The binder covers a patch of TlpA, a disulfide reductase family protein from Mycobacteriales, where the start of a helix meets several loops and the edge of a strand. The patch mixes nonpolar side chains with a few charged ones. All structures and binding outcomes here come from computer prediction, and none has been measured in an experiment.

Target sequence: MPTLSGVMARCLGSSQPVDVGAAVAGAPTLLNLWASWCAPCREEMPVLDAYTDTPGAVRVIGVDVRDRPSSAAALVRDLNIGYPSFTDADAVAGALRAPQLLPLSYLVDTDGSVRRLPMQVLRDVDEVTETVAAALGERQRP

Starting binder, a 63-residue minibinder: GKTAKEIMKELEEKLNENPDDLLKIAQKFLELSFDARDIGLDSEEGREKVKKLYEKVDEKLEQ

The two are predicted to dock like this:
């Protein structure tokens, strides 16, 4: 399994890098890989933002890759996205062994396990909810 | 250029015959499919068809 412990990245609006493994610890986390130049990413991000307001939503953190931090920050402002993102975060995508496709999402579970969600563009909150629930259900044991 | 329907057909053809440029075609489909009414993304049935195609692409990427 890939590990995020020791992978360093900065959040948008922060000057200090953080350990990504520490940042995603303690709760299931949806990592969404995106770039400001990626049109389907821009369609998906407001949907993820709305998802974060639903009861039972898992934590969402963006992973801005192959992008300029100033362009990423401008898009987040333009779309009024409330969830945090790592910026200039190609190291995170590398640690995930992500294929060079955007958008992609990964679910990091509380035990540190990482699962790539099916390739797709998430079009509404119900799709996000269903995809996350399916991924969490596959790890459930009595 | 190309419509989402044309790219979807191209992806299906390349997946089955010549998957060498799979990533490039898959990326193009992601770029076009979010807004594509000609492949029925405004319906559950159309979305399910696209989802199954993405699953086949995911399987090939795992190979």
């Amino acid at each position: 399994m890939p590990t995020l412990s020791g992978v360093m990245a900065r959040c948008l609006g922060s000057s200090q890098p953080v350990d990504v493994g520490a940042a995603v610890a303690g709760a299931p986390t949806l990592l969404n890989l995106w770039a400001s130049w990626c049109a389907p990413c821009r369609e998906e991000m407001p949907v993820l933002d709305a998802y974060t307001d639903t009861p039972g939503a898992v934590r969402v953190i963006g992973v801005d890759v192959r992008d300029r931090p100033s362009s990423a920050a401008a898009l987040v402002r333009d779309l009024n996205i409330g969830y945090p993102s790592f910026t200039d975060a190609d190291a995170v995508a590398g640690a995930l062994r992500a294929p060079q496709l955007l958008p992609l999402s990964y679910l990091v579970d509380t035990d540190g396990s990482v699962r790539r969600l099916p390739m797709q563009v998430l079009r509404d909150v119900d799709e996000v909810t269903e995809t996350v629930a399916a991924a969490l259900g596959e790890r459930q044991r009595p | 250029g190309k419509t989402a329907k044309e790219i979807m057909k191209e992806l299906e053809e390349k997946l089955n015959e010549n998957p060498d440029d799979l990533l490039k075609i898959a990326q193009k489909f992601l770029e076009l499919s979010f807004d594509a009414r000609d492949i029925g993304l405004d319906s559950e049935e159309g979305r399910e068809k696209v989802k199954k195609l993405y699953e086949k692409v995911d399987e090939k990427l795992e190979q």

The binder's second helix lies across the target's Ala39, Pro40, Leu101 and Val121, while its third helix meets Arg116, Met119 and Gln120. Each round changes the template, meaning the best design so far, and is compared with it.

## Round 1: Position 27

Gln27His, in the binder's second helix, is predicted to impair binding. The glutamine rests against the target's Leu101 and hydrogen-bonds to the backbone of Leu102. With histidine, the binder cannot be placed reliably. A shorter, stiffer side chain may struggle to reach that backbone, so Gln27 stays.

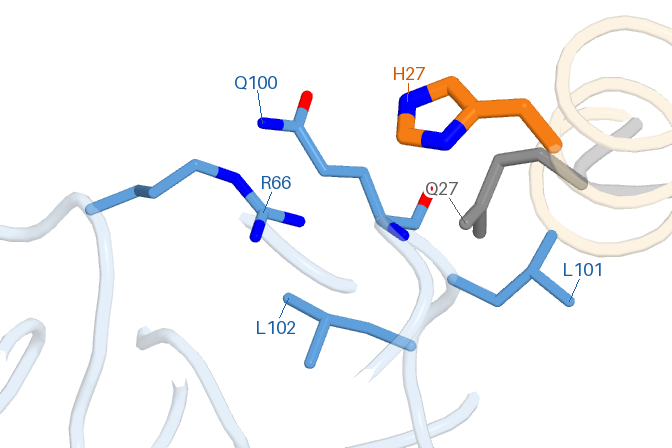
Gln27His beside the target's Gln100, Leu101 and Leu102, with the old side chain gray, the new one orange and target residues blue. Here and below, any dashes link polar atoms that lie close in one sampled model; a bond that most other predictions lack is treated as absent in the text.

## Round 2: A loop aspartate

Asp38Ala leaves predicted binding about the same. Neither residue makes lasting contact with the target from this binder loop. The binder does shift, with Gln27 losing its backbone hydrogen bond and Phe34 gaining one to the target's Arg42, so gains and losses may cancel. The change is not kept.

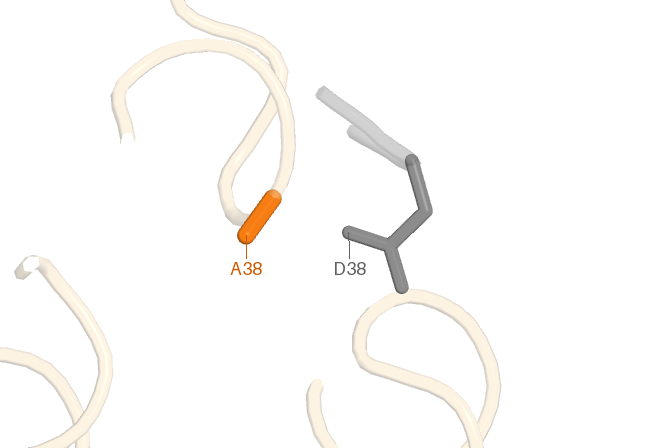
Asp38Ala, with no target residue near enough to draw.

## Round 3: Along the second helix

Leu30Ile, Glu31Asn and Phe34Tyr together come out level with the template in the prediction. The binder shifts, and position 30 keeps the target's Leu101 but trades Met119, Gln120 and Val121 for Pro40. Where Glu31 leaned on Pro40, Asn31 hydrogen-bonds to the backbone of Ala39. Tyr34 keeps the phenylalanine's packing but loses a backbone hydrogen bond with the target's Arg123. The starting design remains the template.

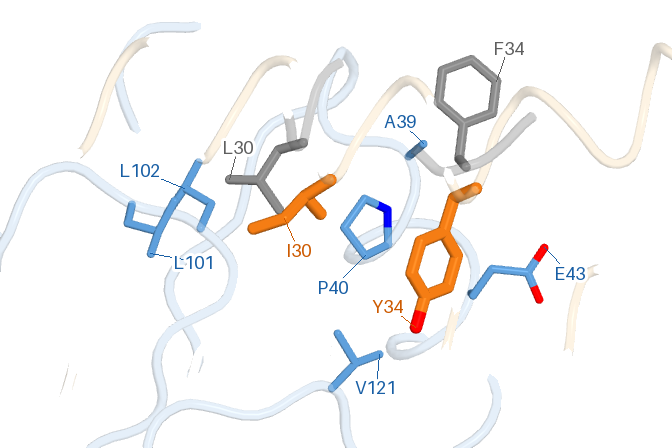
Phe34Tyr and Leu30Ile among the target's Ala39, Pro40, Glu43, Leu101 and Val121.

## Round 4: Positions 27, 31 and 35

The combination of Gln27Ala, Glu31Ala and Asp35Asn is computed to be unfavorable and is dropped. No dependable binding arrangement emerges. Alanine cannot make Gln27's hydrogen bond to the target's Leu102, and it offers less surface than Glu31 did to Pro40, while Asp35 has no steady partner to lose. Losing the glutamine fits round 1, but any of these changes could contribute.

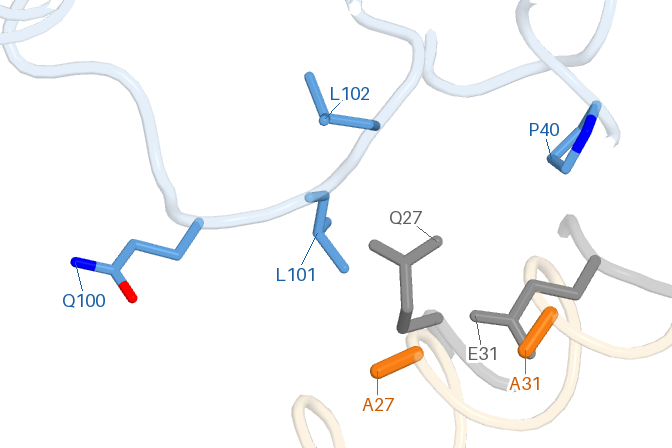
Gln27Ala and Glu31Ala near the target's Pro40, Leu101 and Leu102.

## Round 5: Positions 31, 33 and 34

With Glu31Asn, Ser33Ala and Phe34Tyr, the binder is predicted to bind better, and all three enter the template. Asn31 again swaps packing on the target's Pro40 for a hydrogen bond to the Ala39 backbone, a good use of a short amide. Tyr34 covers Ala39, Pro40, Glu43 and Val121. Ser33 only grazed Val121 and Arg123, and Ala33 has no steady contact, though alanine generally stabilizes helices.

Elsewhere, the binder's Leu23 gains Pro99 and Gln27 packs against Trp37 and Leu102. Leu30 leaves Met119 and Gln120, and Asp58 loses its hydrogen bond to the Met119 backbone. Since round 3 also had Asn31 and Tyr34, the difference lies in adding Ala33, keeping Leu30, or both.

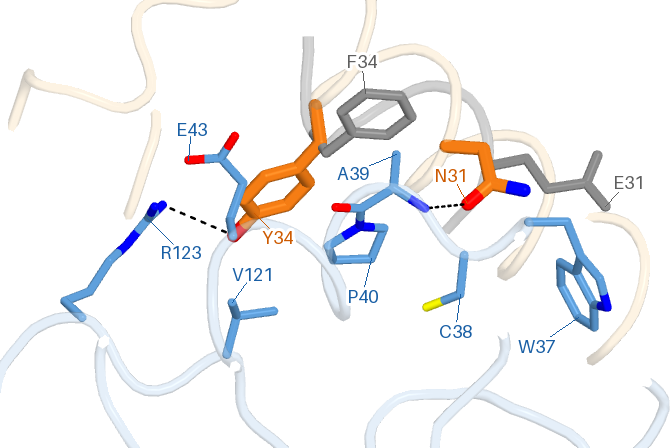
Phe34Tyr and Glu31Asn with the target's Trp37, Ala39, Pro40, Glu43 and Val121.

## Round 6: The ring at position 34

Tyr34Trp comes out behind in the prediction. Tryptophan hydrogen-bonds to the target's Glu43 and still touches Val121, but gives up Ala39 and Pro40. The binder's Leu23, Ala26 and Leu30 also lose packing. The larger ring probably disturbs the fit of the helix by more than a hydrogen bond repays, and Tyr34 is retained.

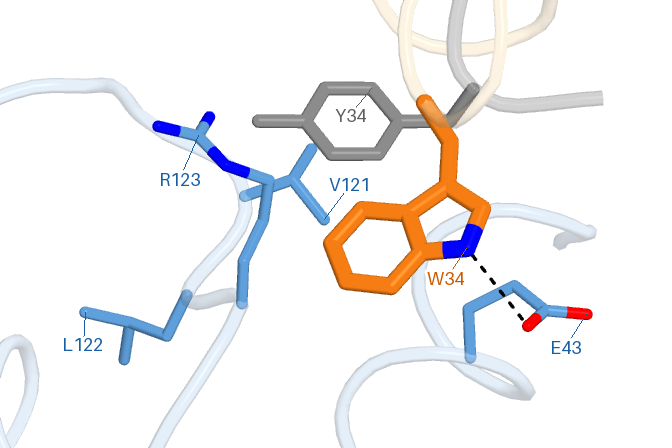
Tyr34Trp next to the target's Glu43, Val121 and Arg123.

## Round 7: Positions 23, 26 and 34

Leu23Met, Ala26Glu and Tyr34Ser are together predicted to bind far worse, leaving the template as it is. The position of the binder becomes uncertain. In the template, Leu23 lies on the target's Pro99, Gln100 and Leu101, and Ala26 also touches Leu101. Putting a charge beside that leucine and removing the ring that covers Ala39 and Pro40 are both plausible costs.

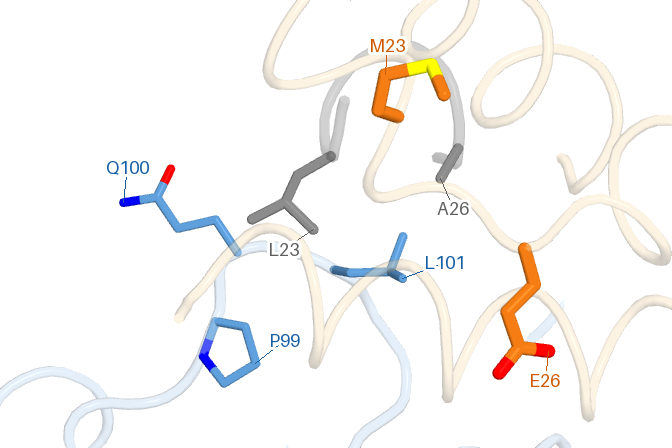
Leu23Met and Ala26Glu by the target's Pro99, Gln100 and Leu101.

## Round 8: Positions 30, 34 and 37

Leu30Ala, Tyr34Phe and Arg37Phe are computed to be strongly unfavorable as a set and are discarded. The modelled complex is too uncertain to read. Alanine strips away bulk that met the target's Pro40 and Leu101, and phenylalanine cannot replace the salt bridge from the binder's Arg37 to Glu43. Phe34 packed well in the starting design, making it a less likely cause.

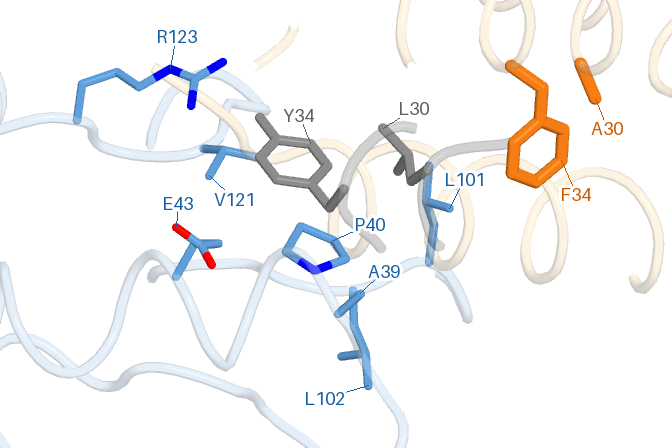
Tyr34Phe and Leu30Ala near the target's Ala39, Pro40, Glu43 and Leu101.

## Round 9: Positions 26, 30 and 58

A variant carrying Ala26Asn, Leu30Arg and Asp58Tyr falls far behind in the prediction and is set aside. It finds no convincing placement. Polar and charged groups replace nonpolar ones facing the target's Leu101, while the third helix loses Asp58, which pairs with Arg116 and packs against Met119. Any of these could be responsible.

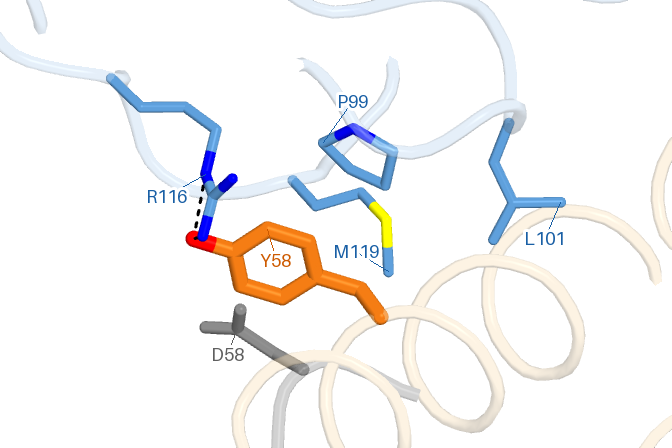
Asp58Tyr with the target's Pro99, Leu101, Arg116 and Met119.

## Round 10: The end of the third helix

Glu62Val is predicted to bind worse, so the glutamate stays. Glu62 has no steady partner in this template, and valine merely brushes the target's Arg116. The contacts do not explain the result, although lost charge attraction or valine's poorer fit in helices might.

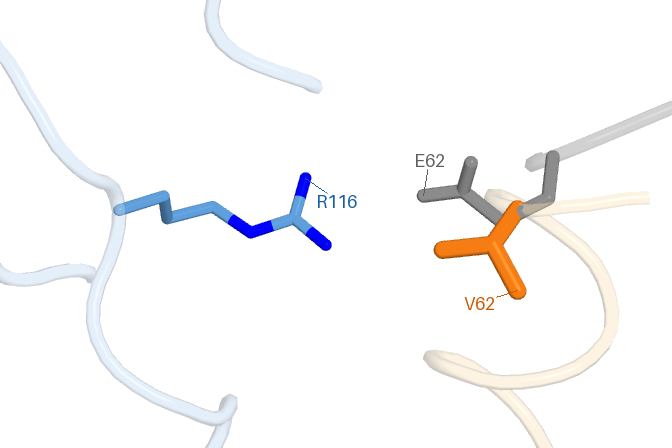
Glu62Val beside the target's Arg116.

## Round 11: Positions 27, 37 and 41

Gln27Arg, Arg37Tyr and Leu41Asn are predicted to impair binding severely, and none is kept. No trustworthy complex results. The variant replaces the glutamine nestled among the target's Trp37, Leu101 and Leu102, and removes the arginine that pairs with Glu43. Those losses seem likelier causes than Leu41, which hardly reaches Arg123.

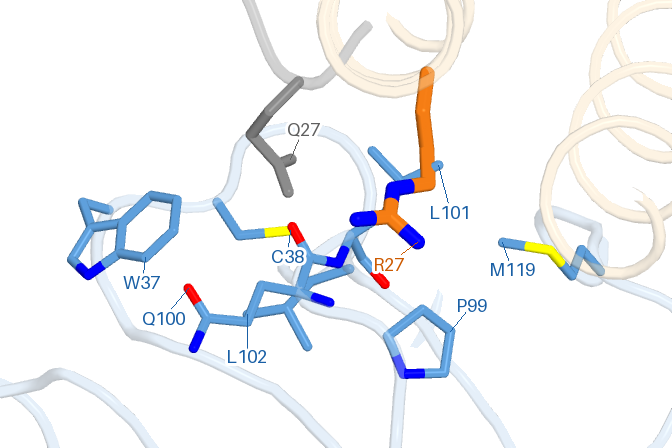
Gln27Arg among the target's Trp37, Pro99, Leu101 and Leu102.

## Round 12: Positions 26, 34 and 35

Ala26Phe, Tyr34Glu and Asp35Leu come out far behind in the prediction, and the template stands. The binder's location is unresolved. Phe26 may crowd the target's Leu101, Glu34 would replace a ring with a negative charge near Glu43, and Leu35 cannot keep the salt bridge that Asp35 makes with Arg42 in this template. Their effects cannot be separated.

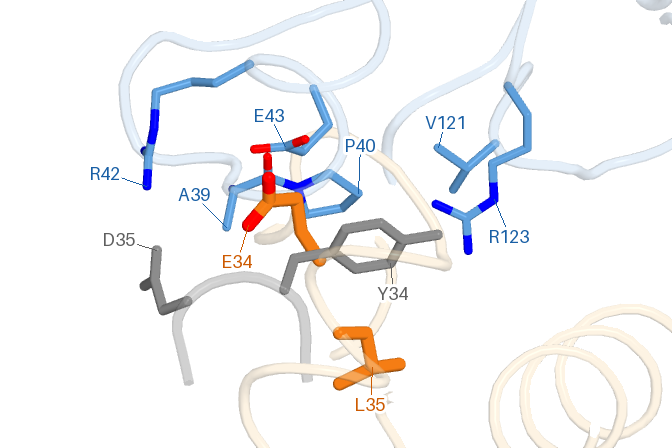
Tyr34Glu and Asp35Leu near the target's Pro40, Arg42 and Glu43.

## Round 13: Threonine at position 23

Leu23Thr is computed to be unfavorable and is not adopted. Leucine spans the target's Pro99, Gln100 and Leu101, whereas threonine reaches only Leu101. The smaller, more polar side chain probably leaves too much of this loop uncovered.

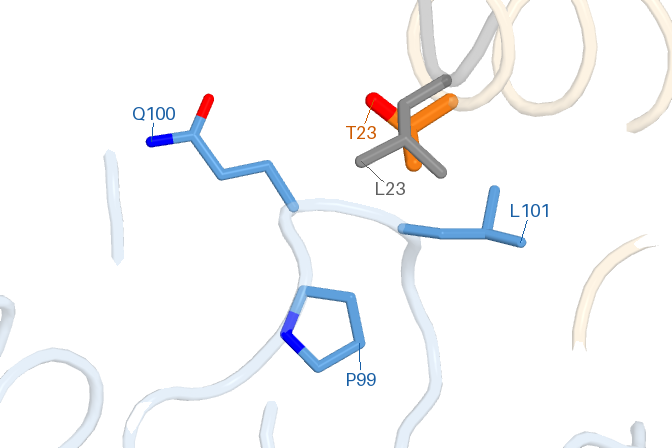
Leu23Thr against the target's Pro99, Gln100 and Leu101.

## Round 14: Phenylalanine at position 23

Leu23Phe is predicted to improve binding greatly and becomes part of the template. The ring lets go of the target's Gln100 but lies against Pro99 and Leu101. Aromatic faces pack well on proline, and together with round 13 this suggests that the site favors a broad nonpolar surface.

The effect also spreads. The binder's Asp58 gains Pro118 and recovers its hydrogen bond to the Met119 backbone, while Leu41 picks up Val121 as Tyr34 leaves it. Ala26 loses Leu101.

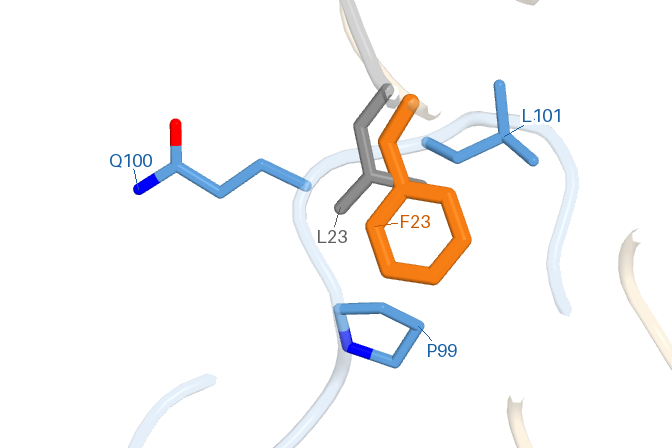
Leu23Phe against the target's Pro99, Gln100 and Leu101.

## Round 15: Positions 21, 44 and 57

With Asp21Glu, Glu44Lys and Val57Leu, the binder is predicted to bind much worse, and the changes are dropped. Positions 21 and 44 make no steady target contact before or after. Val57 packs on the target's Leu101 and Met119, yet the larger leucine only skims them. A poorer fit there is plausible, but the charge reversal at 44 could matter too.

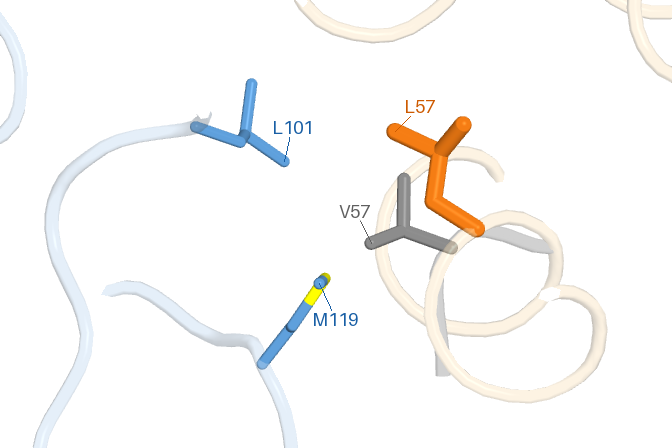
Val57Leu beside the target's Leu101 and Met119.

## Round 16: Positions 30, 54 and 62

Leu30Ile, Tyr54Phe and Glu62Asp are computed to be highly unfavorable together and are not kept. Ile30 adds the target's Leu101 and Met119 to its Pro40 contact, and Asp62 forms a salt bridge with Arg116, which Glu62 scarcely touched. However, Phe54 loses Gln120, Asn31 loses its hold on Ala39, and Leu41 leaves Val121 as Tyr34 regains it. The lost backbone hydrogen bond at Asn31 may matter, but the contacts do not clearly account for so large a drop.

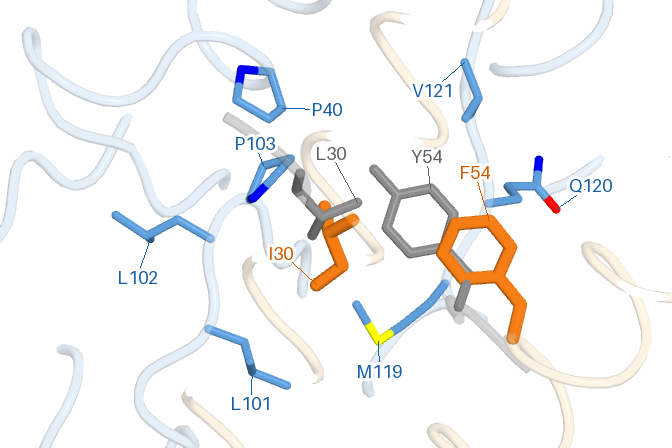
Tyr54Phe and Leu30Ile with the target's Pro40, Leu101, Met119, Gln120 and Val121.

## What the target favors

The best design is the round 14 template, carrying Leu23Phe, Glu31Asn, Ser33Ala and Phe34Tyr. It is predicted to bind far better than the start, with a confidently modelled interface.

Final binder: GKTAKEIMKELEEKLNENPDDLFKIAQKFLNLAYDARDIGLDSEEGREKVKKLYEKVDEKLEQ

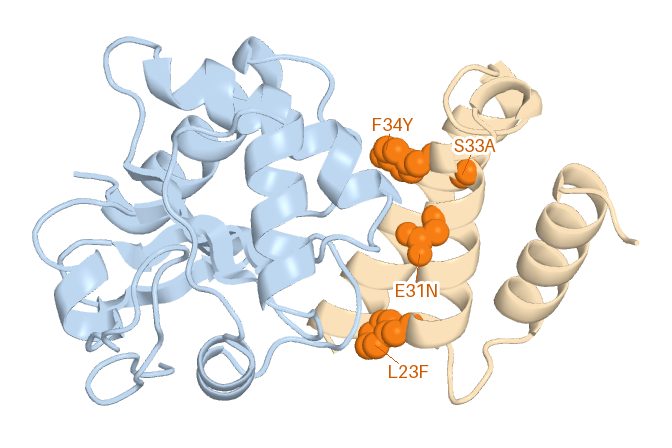
The whole final complex, with the target pale blue, the binder pale orange and side chains that differ from the start as orange spheres.

Single changes give the clearest guidance. The predictions favor phenylalanine at binder position 23 over the target's Pro99 and Leu101, glutamine at 27 reaching the Leu102 backbone, and tyrosine rather than tryptophan at 34 over Ala39 and Pro40. They also prefer glutamate to valine at 62.

The remaining preferences rest on modelled contacts and grouped changes. Leu30 covers the target's Pro40, and the short amide of Asn31 bonds to the Ala39 backbone. The binder's Leu41, Tyr54, Val57 and Leu61 supply nonpolar packing around Pro99, Leu101, Met119 and Val121. Opposite charges complete the interface, with the binder's Asp35, Arg37 and Asp58 meeting the target's Arg42, Glu43 and Arg116, respectively.

The predictions argue against shrinking position 23, replacing Gln27 and, more tentatively, putting charges into the nonpolar contacts or removing those salt bridges. An added hydrogen bond or salt bridge is no guarantee of a predicted gain, particularly when existing contacts are lost with it.